User: The target is large ribosomal subunit protein mL53 from Onygenales: MSIPLHTITSLRTTFSPFSPFSKSCRLFISLLQNPSTANPASPTHINIDITQLPRGSKQLPEMTVGFKGGKELRLEVGRLRMGFKDVVEEVGRIGRLLAKEESLKGDGQRGNTGSS

The starting design is a 69-residue minibinder: QINVSLLFSEEELEEMRRRYRERGGPESMLDILKEMGFLDPGDLEDEMIREIYQRIADSLVSAFEKLDQ

In silico complex, binder last:
């Protein structure tokens, strides 16, 4: 299972130290880090913004994934008890839909010039 | 390389560094992560998750050994 990383533009996440609920956030942040996504000059750059809550905070971890075109996906990973694989599945679903729409946009250009 | 400062607080990094210095050797870092609750025992059975944790562990070791210079 893979995520089309080129469809992702940003990650904003909030989690607390020493919390077992933060594991999927840490794993997902790690998944998004590679040389092309870390380079601000790259077209695949992903902006990662982390808010670490104070230790003992009752606020549950969550993340918001920003995609090309301005679409956002908010994942309440703490409340919904989402594991890393659950996060990958949901983000991958949206990313694949957007990649398909991108391909279809290019194809639609050749149609319908004679249509009324 | 993973930026471990994005993943862990200073308090968490300080505790991991202390345990790493007591045990030494890069092979102990995954055990430290497990003992502190950052990974669950079953996670290492999943190849994708195991590789991510190994990258995290390698980055932590690199950071801690740099500080000992």
């Amino acid at each position: 299972m893979s995520i089309p990383l080129h469809t992702i533009t940003s990650l904003r996440t909030t989690f607390s130290p020493f919390s077992p609920f933060s594991k999927s956030c840490r794993l997902f942040i790690s998944l998004l880090q590679n040389p092309s996504t870390a380079n601000p000059a790259s077209p695949t750059h992903i902006n990662i913004d982390i808010t670490q809550l104070p230790r003992g905070s009752k606020q549950l971890p969550e993340m918001t994934v920003g995609f090309k075109g301005g679409k956002e996906l908010r994942l309440e990973v703490g409340r919904l008890r989402m594991g890393f694989k659950d996060v990958v599945e949901e983000v991958g679903r949206i990313g694949r839909l957007l990649a398909k729409e991108e391909s279809l946009k290019g194809d639609g250009q050749r149609g319908n010039t004679g249509s009324s | 390389q993973i930026n471990v400062s994005l993943l862990f607080s200073e308090e968490e990094l300080e505790e991991m560094r202390r345990r790493y210095r007591e045990r030494g050797g890069p092979e102990s870092m995954l055990d430290i992560l497990k003992e502190m609750g950052f990974l669950d025992p079953g996670d290492l059975e999943d190849e994708m998750i195991r590789e991510i944790y190994q990258r995290i562990a390698d980055s932590l070791v690199s950071a801690f050994e740099k500080l000992d210079q």

How does it sit?

Model: None of these binders has been made or assayed, so structures and outcomes alike are predictions. The binder's opening loop lays L6 against target I50, L7 against target R26 and I29, and F8 against R26, which binder F38 also reaches. Its first helix meets the target loop at P17 and F18. Binder D40 and D43 form salt bridges with target K23, and binder D46 with target K85. The binder's fourth helix covers target L27, S30, L31 and F84.

User: What does the binder mutation E10P do?

Model: E10P leaves predicted binding about the same. Neither glutamate nor proline keeps a steady hold on the target from this spot in the first helix. The starting design remains the running best.

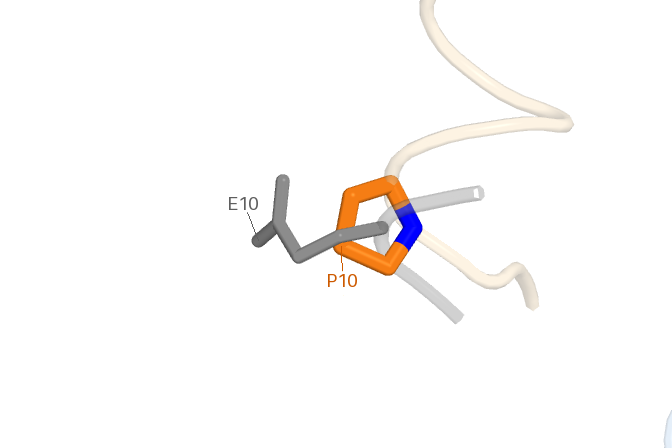
E10P is shown with the old side chain gray and the new one orange; target residues, blue in close-ups, are too distant to appear. Here and below, any dashes link polar atoms that lie close in one sampled model; the text goes by what most predictions agree on, which may be fewer bonds.

User: And Q1M with N3D?

Model: This candidate also comes out level and is set aside. Methionine loses a faint contact between the binder's tip and target Q33. Position 3 keeps its hydrogen bond to Q33, plausibly because that bond uses the backbone.

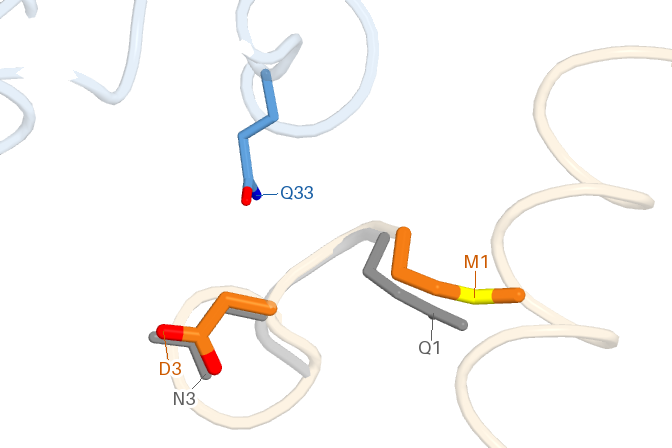
Q1M and N3D are shown with target Q33.

User: What about I2T with F8N?

Model: The pair is predicted to weaken binding greatly and is dropped. In the opening loop, I2 rests on target S30 and F8 on target R26; with small polar replacements, the binder cannot be placed reliably. Lost nonpolar surface is a likely cause, though either mutation could be responsible.

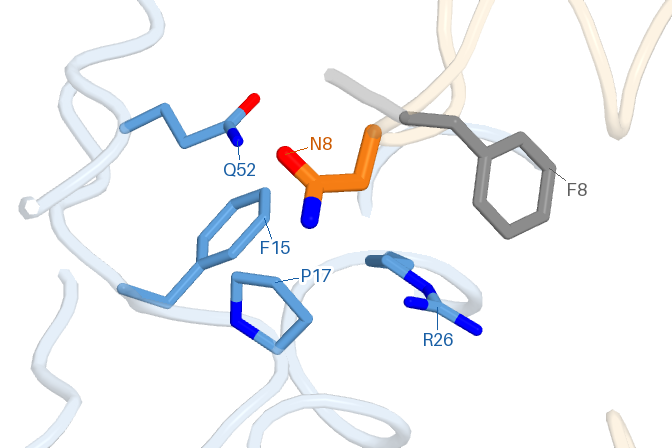
F8N is shown with target F15, P17, R26 and Q52.

User: How do L6K and L7I fare?

Model: They make little difference in silico and are not kept. Lysine still lies against target I50, perhaps through its hydrocarbon stem, and isoleucine preserves leucine's contacts with target R26 and I29. Binder S5 and K6 gain backbone hydrogen bonds to target Q52, without a net benefit.

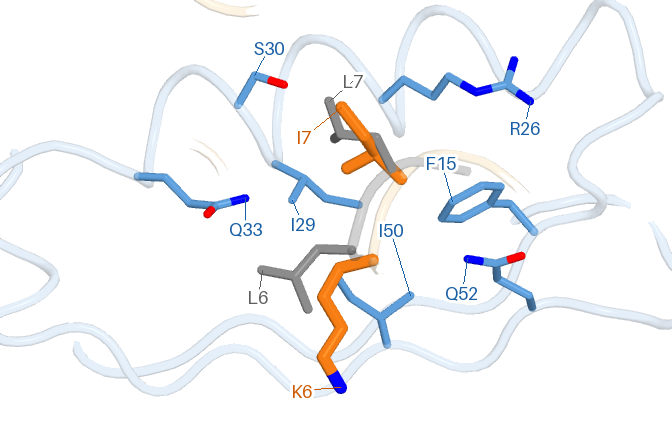
L6K and L7I are shown with target F15, R26, I29, S30, Q33, I50 and Q52.

User: S9H together with I49N?

Model: That candidate comes out behind in the prediction. Histidine keeps serine's contact with target P17, but in the fourth helix, asparagine only grazes target L27 and F84, where isoleucine sits firmly against F84. A polar amide probably suits that greasy patch poorly, although the two mutations are not separated.

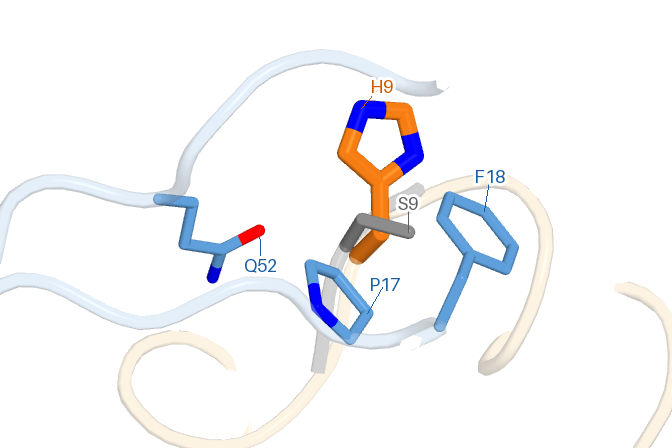
S9H is shown with target P17, F18 and Q52.

User: What happens with L7P and D40Q?

Model: The modelled interface deteriorates sharply, leaving no trustworthy placement. Binder L7 normally makes a backbone hydrogen bond to target R26, and D40 pairs with target K23. Proline may distort the loop, and glutamine removes a charge; either could contribute.

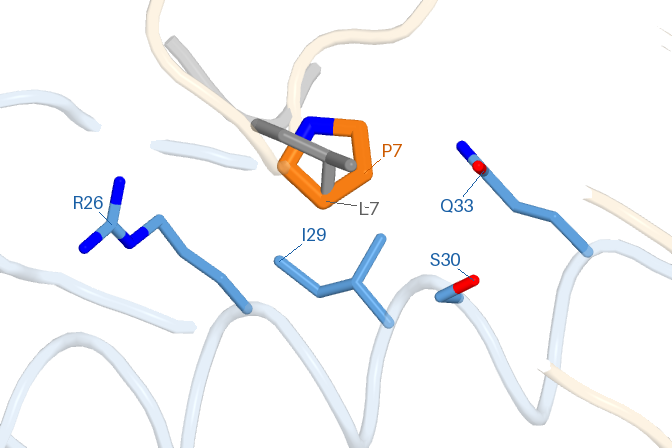
L7P is shown with target R26, I29, S30 and Q33.

User: And F38W alone?

Model: F38W is expected to give a weaker binder. Tryptophan still reaches target R26 from its loop, but binder F8 loses R26 and binder E12 loses target P17. The larger ring may crowd its neighbours.

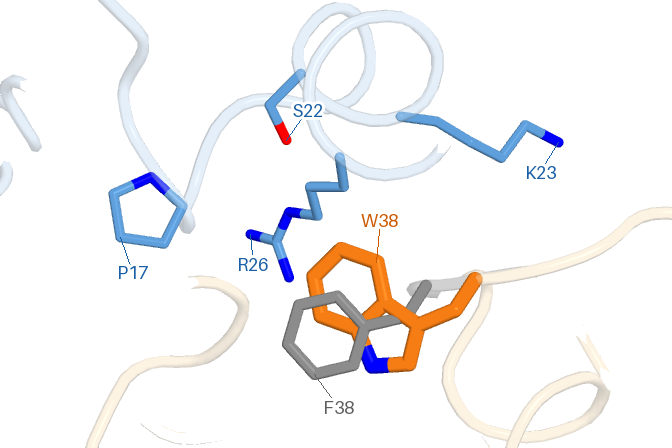
F38W is shown with target P17, S22, K23 and R26.

User: What do G42S and Y53F do?

Model: They are predicted to strengthen binding, and this candidate becomes the running best. Position 42, in the third helix, has no lasting target contact either way. In the fourth helix, F53 keeps tyrosine's contact with target L27 and adds target K23. Losing the hydroxyl may let the ring settle against the lysine's stem, but G42S could contribute indirectly.

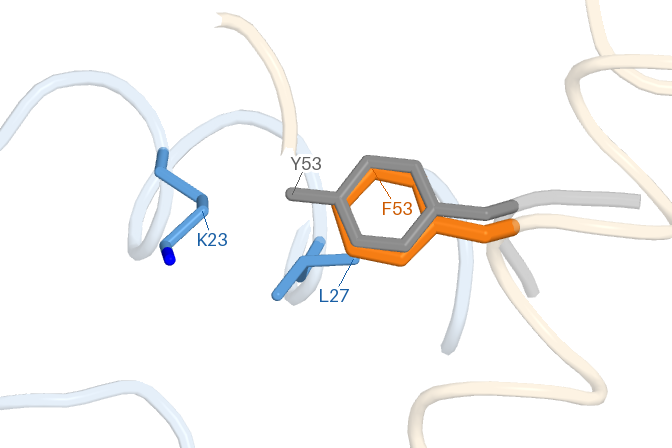
Y53F is shown with target K23 and L27.

User: On that background, how about L6M with F8T?

Model: The pair underperforms in silico. Methionine retains target I50, while threonine hydrogen-bonds to target Q52 through the backbone and no longer covers target R26. Binder S9 and E12 both lose target P17, and E12 loses its salt bridge to R26. This suggests that the F8 ring helps organize the area.

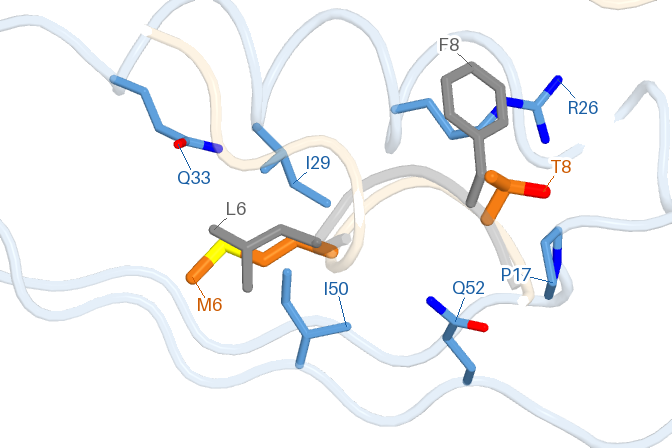
L6M and F8T are shown with target P17, R26, I29, Q33, I50 and Q52.

User: L7E with I56L?

Model: This candidate falls far behind in the prediction, and its position on the target is uncertain. Beforehand, L7 leans on target R26 and I29, and I56 on target S30. Putting a charge in leucine's nonpolar seat seems the likelier problem, though I56L is not cleared.

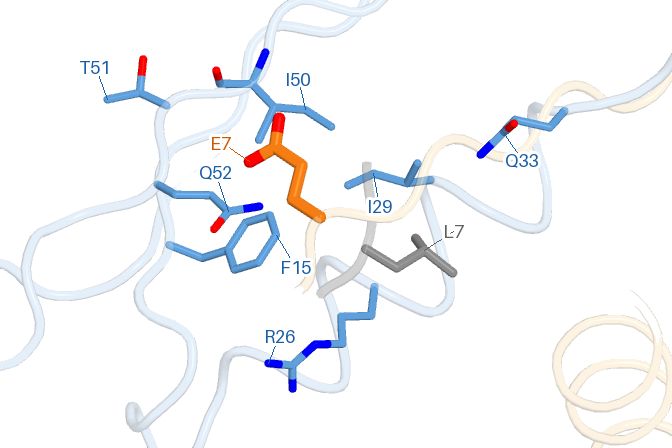
L7E, laid onto the earlier design's pose, is shown with target F15, R26, I29, Q33, I50, T51 and Q52.

User: What about L7I with D40E?

Model: Predicted binding is essentially unchanged, so the running best stays. Isoleucine again maintains the contacts with target R26 and I29. The longer E40 only brushes target K23, and binder E11 loses a salt bridge that the running best makes with target R55. Those charge pairs appear dispensable here.

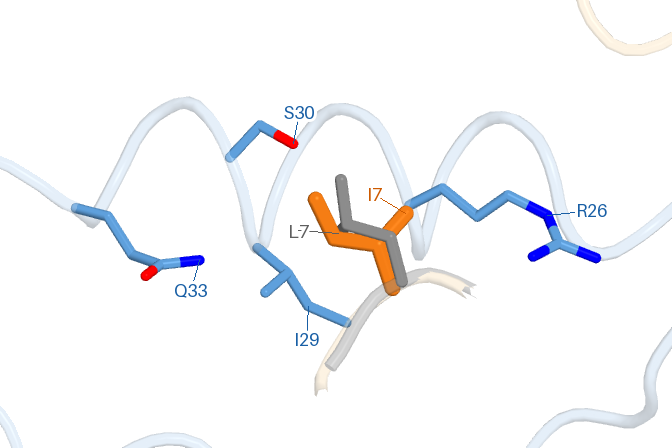
L7I is shown with target R26, I29, S30 and Q33.

User: And L39D with I52L?

Model: The modelled interface deteriorates. Loop position 39 only skims target K23 before and after. L52 keeps isoleucine's contacts with target L27, L31 and F84, and adds S30. The contacts do not explain the loss.

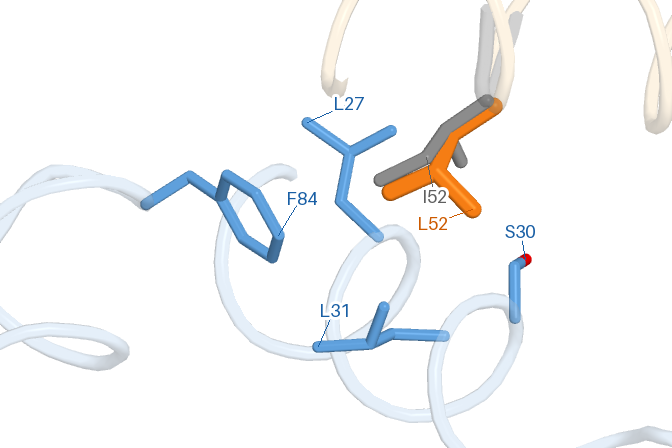
I52L is shown with target L27, S30, L31 and F84.

User: What does E12L do?

Model: E12L is predicted to strengthen binding greatly and joins the running best. In the first helix, glutamate touches target P17 and forms a salt bridge with target R26. Leucine gives up that bridge but lies against both P17 and F18, while binder S5, L6 and F8 gain backbone hydrogen bonds to target Q52. An uncharged side chain may fit the proline and aromatic ring better, letting the opening loop settle along the target strand.

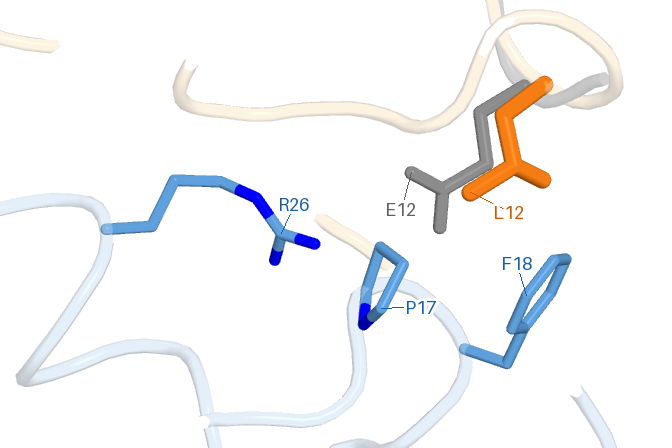
E12L is shown with target P17, F18 and R26.

User: How does L7I do by itself now?

Model: It comes out behind in the prediction, so leucine stays. The contacts with target R26 and I29 persist, but binder D43 and F53 lose their packing against target K23. Since earlier candidates carrying L7I come out level, its effect seems to depend on the surrounding sequence.

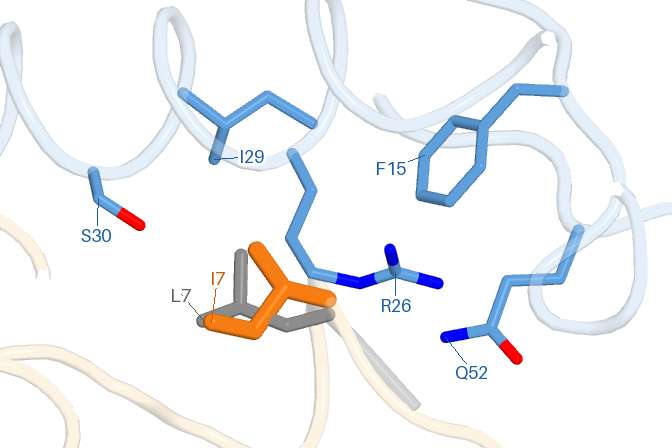
L7I is shown with target F15, R26, I29, S30 and Q52.

User: F38Y with F53M?

Model: This candidate is expected to be a weaker binder. Tyrosine keeps target R26 and adds a hydrogen bond to the backbone of target P17, and binder I49 gains target L27. However, methionine holds L27 without K23, binder L7 loses its hydrogen bond to R26, and binder S9 loses P17. The losses apparently outweigh the gains, with neither mutation isolated.

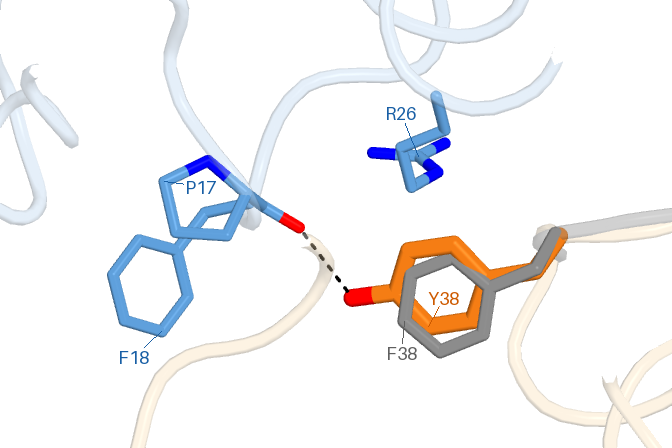
F38Y is shown with target P17, F18 and R26.

User: What about L12Q with R17H?

Model: The pair outperforms the running best in silico, and both mutations carry forward. Glutamine keeps leucine's contacts with target P17 and F18 and adds a hydrogen bond to the P17 backbone. Binder I49 gains target L27, while binder E11 loses F18. Binder position 17, also in the first helix, has no steady target contact either way, so the neutral amide is an attractive but unproven explanation.

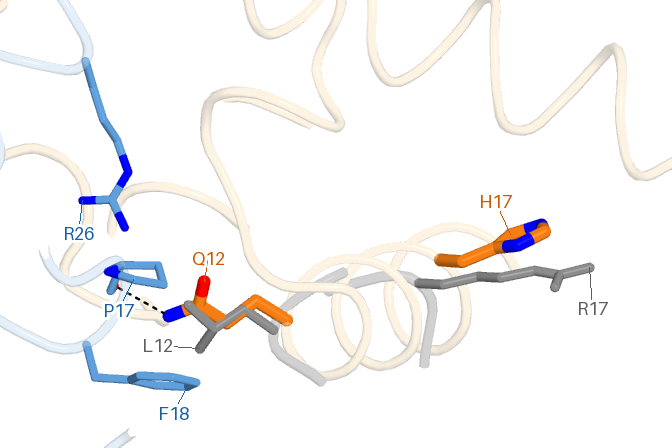
L12Q and R17H are shown with target P17, F18 and R26.

User: And L7Q?

Model: L7Q is predicted to weaken binding severely, with no dependable bound arrangement. This single mutation shows that position 7 matters in its own right. Its seat against target R26 and I29 probably needs a nonpolar side chain.

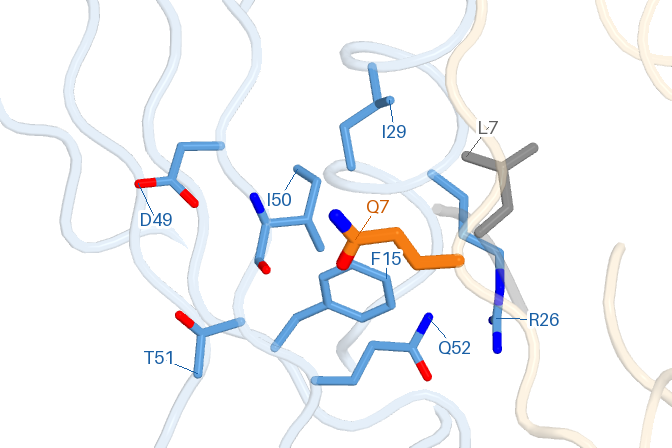
L7Q, laid onto the earlier design's pose, is shown with target F15, R26, I29, D49, I50, T51 and Q52.

User: What do F8K and F38H do?

Model: They underperform badly in silico, and the binder's placement becomes unreliable. Both phenylalanines lie against target R26. Their replacements are more polar, and lysine may repel the arginine, but the separate effects are unknown.

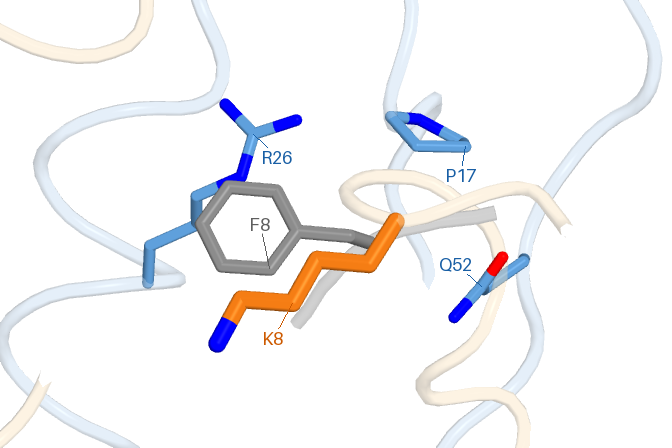
F8K, laid onto the earlier design's pose, is shown with target P17, R26 and Q52.

User: Which design is best overall?

Model: The best carries E12Q, R17H, G42S and Y53F relative to the start: QINVSLLFSEEQLEEMHRRYRERGGPESMLDILKEMGFLDPSDLEDEMIREIFQRIADSLVSAFEKLDQ

It is expected to be a far stronger binder than the starting design, and its interface is modelled with confidence.

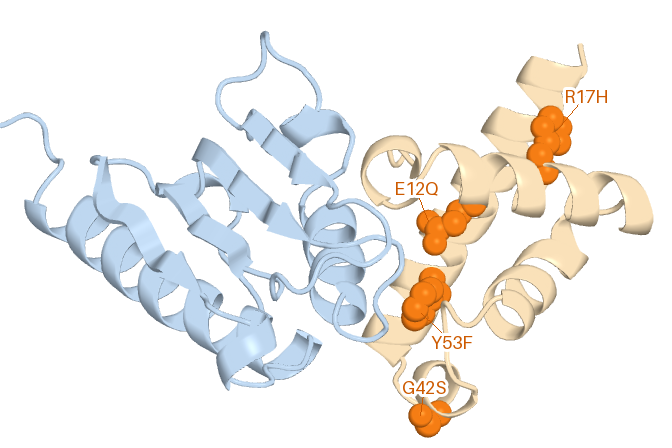
The final complex is shown with the target pale blue, the binder pale orange and the side chains that differ from the start as orange spheres.

User: What does this target want from a binder?

Model: The predictions favor nonpolar packing around target R26 and I29, supplied by leucine at binder position 7 and phenylalanines at 8 and 38, with the loop backbone hydrogen-bonded to target Q52. At binder position 12 they favor an uncharged side chain against target P17 and F18, with glutamine in the best design. Along the fourth helix, they favor hydrophobic I49, I52 and F53 over target L27, L31 and F84, with F53 also reaching target K23. Binder aspartates at 40, 43 and 46 remain paired with target lysines.

They disfavor polar residues or proline at binder position 7, polar replacements at 8 or 49, and a bulkier ring at 38, though several of those lessons rest on paired mutations. Even swaps between leucine and isoleucine can carry a predicted cost, and an added hydrogen bond does not guarantee a better modelled interface.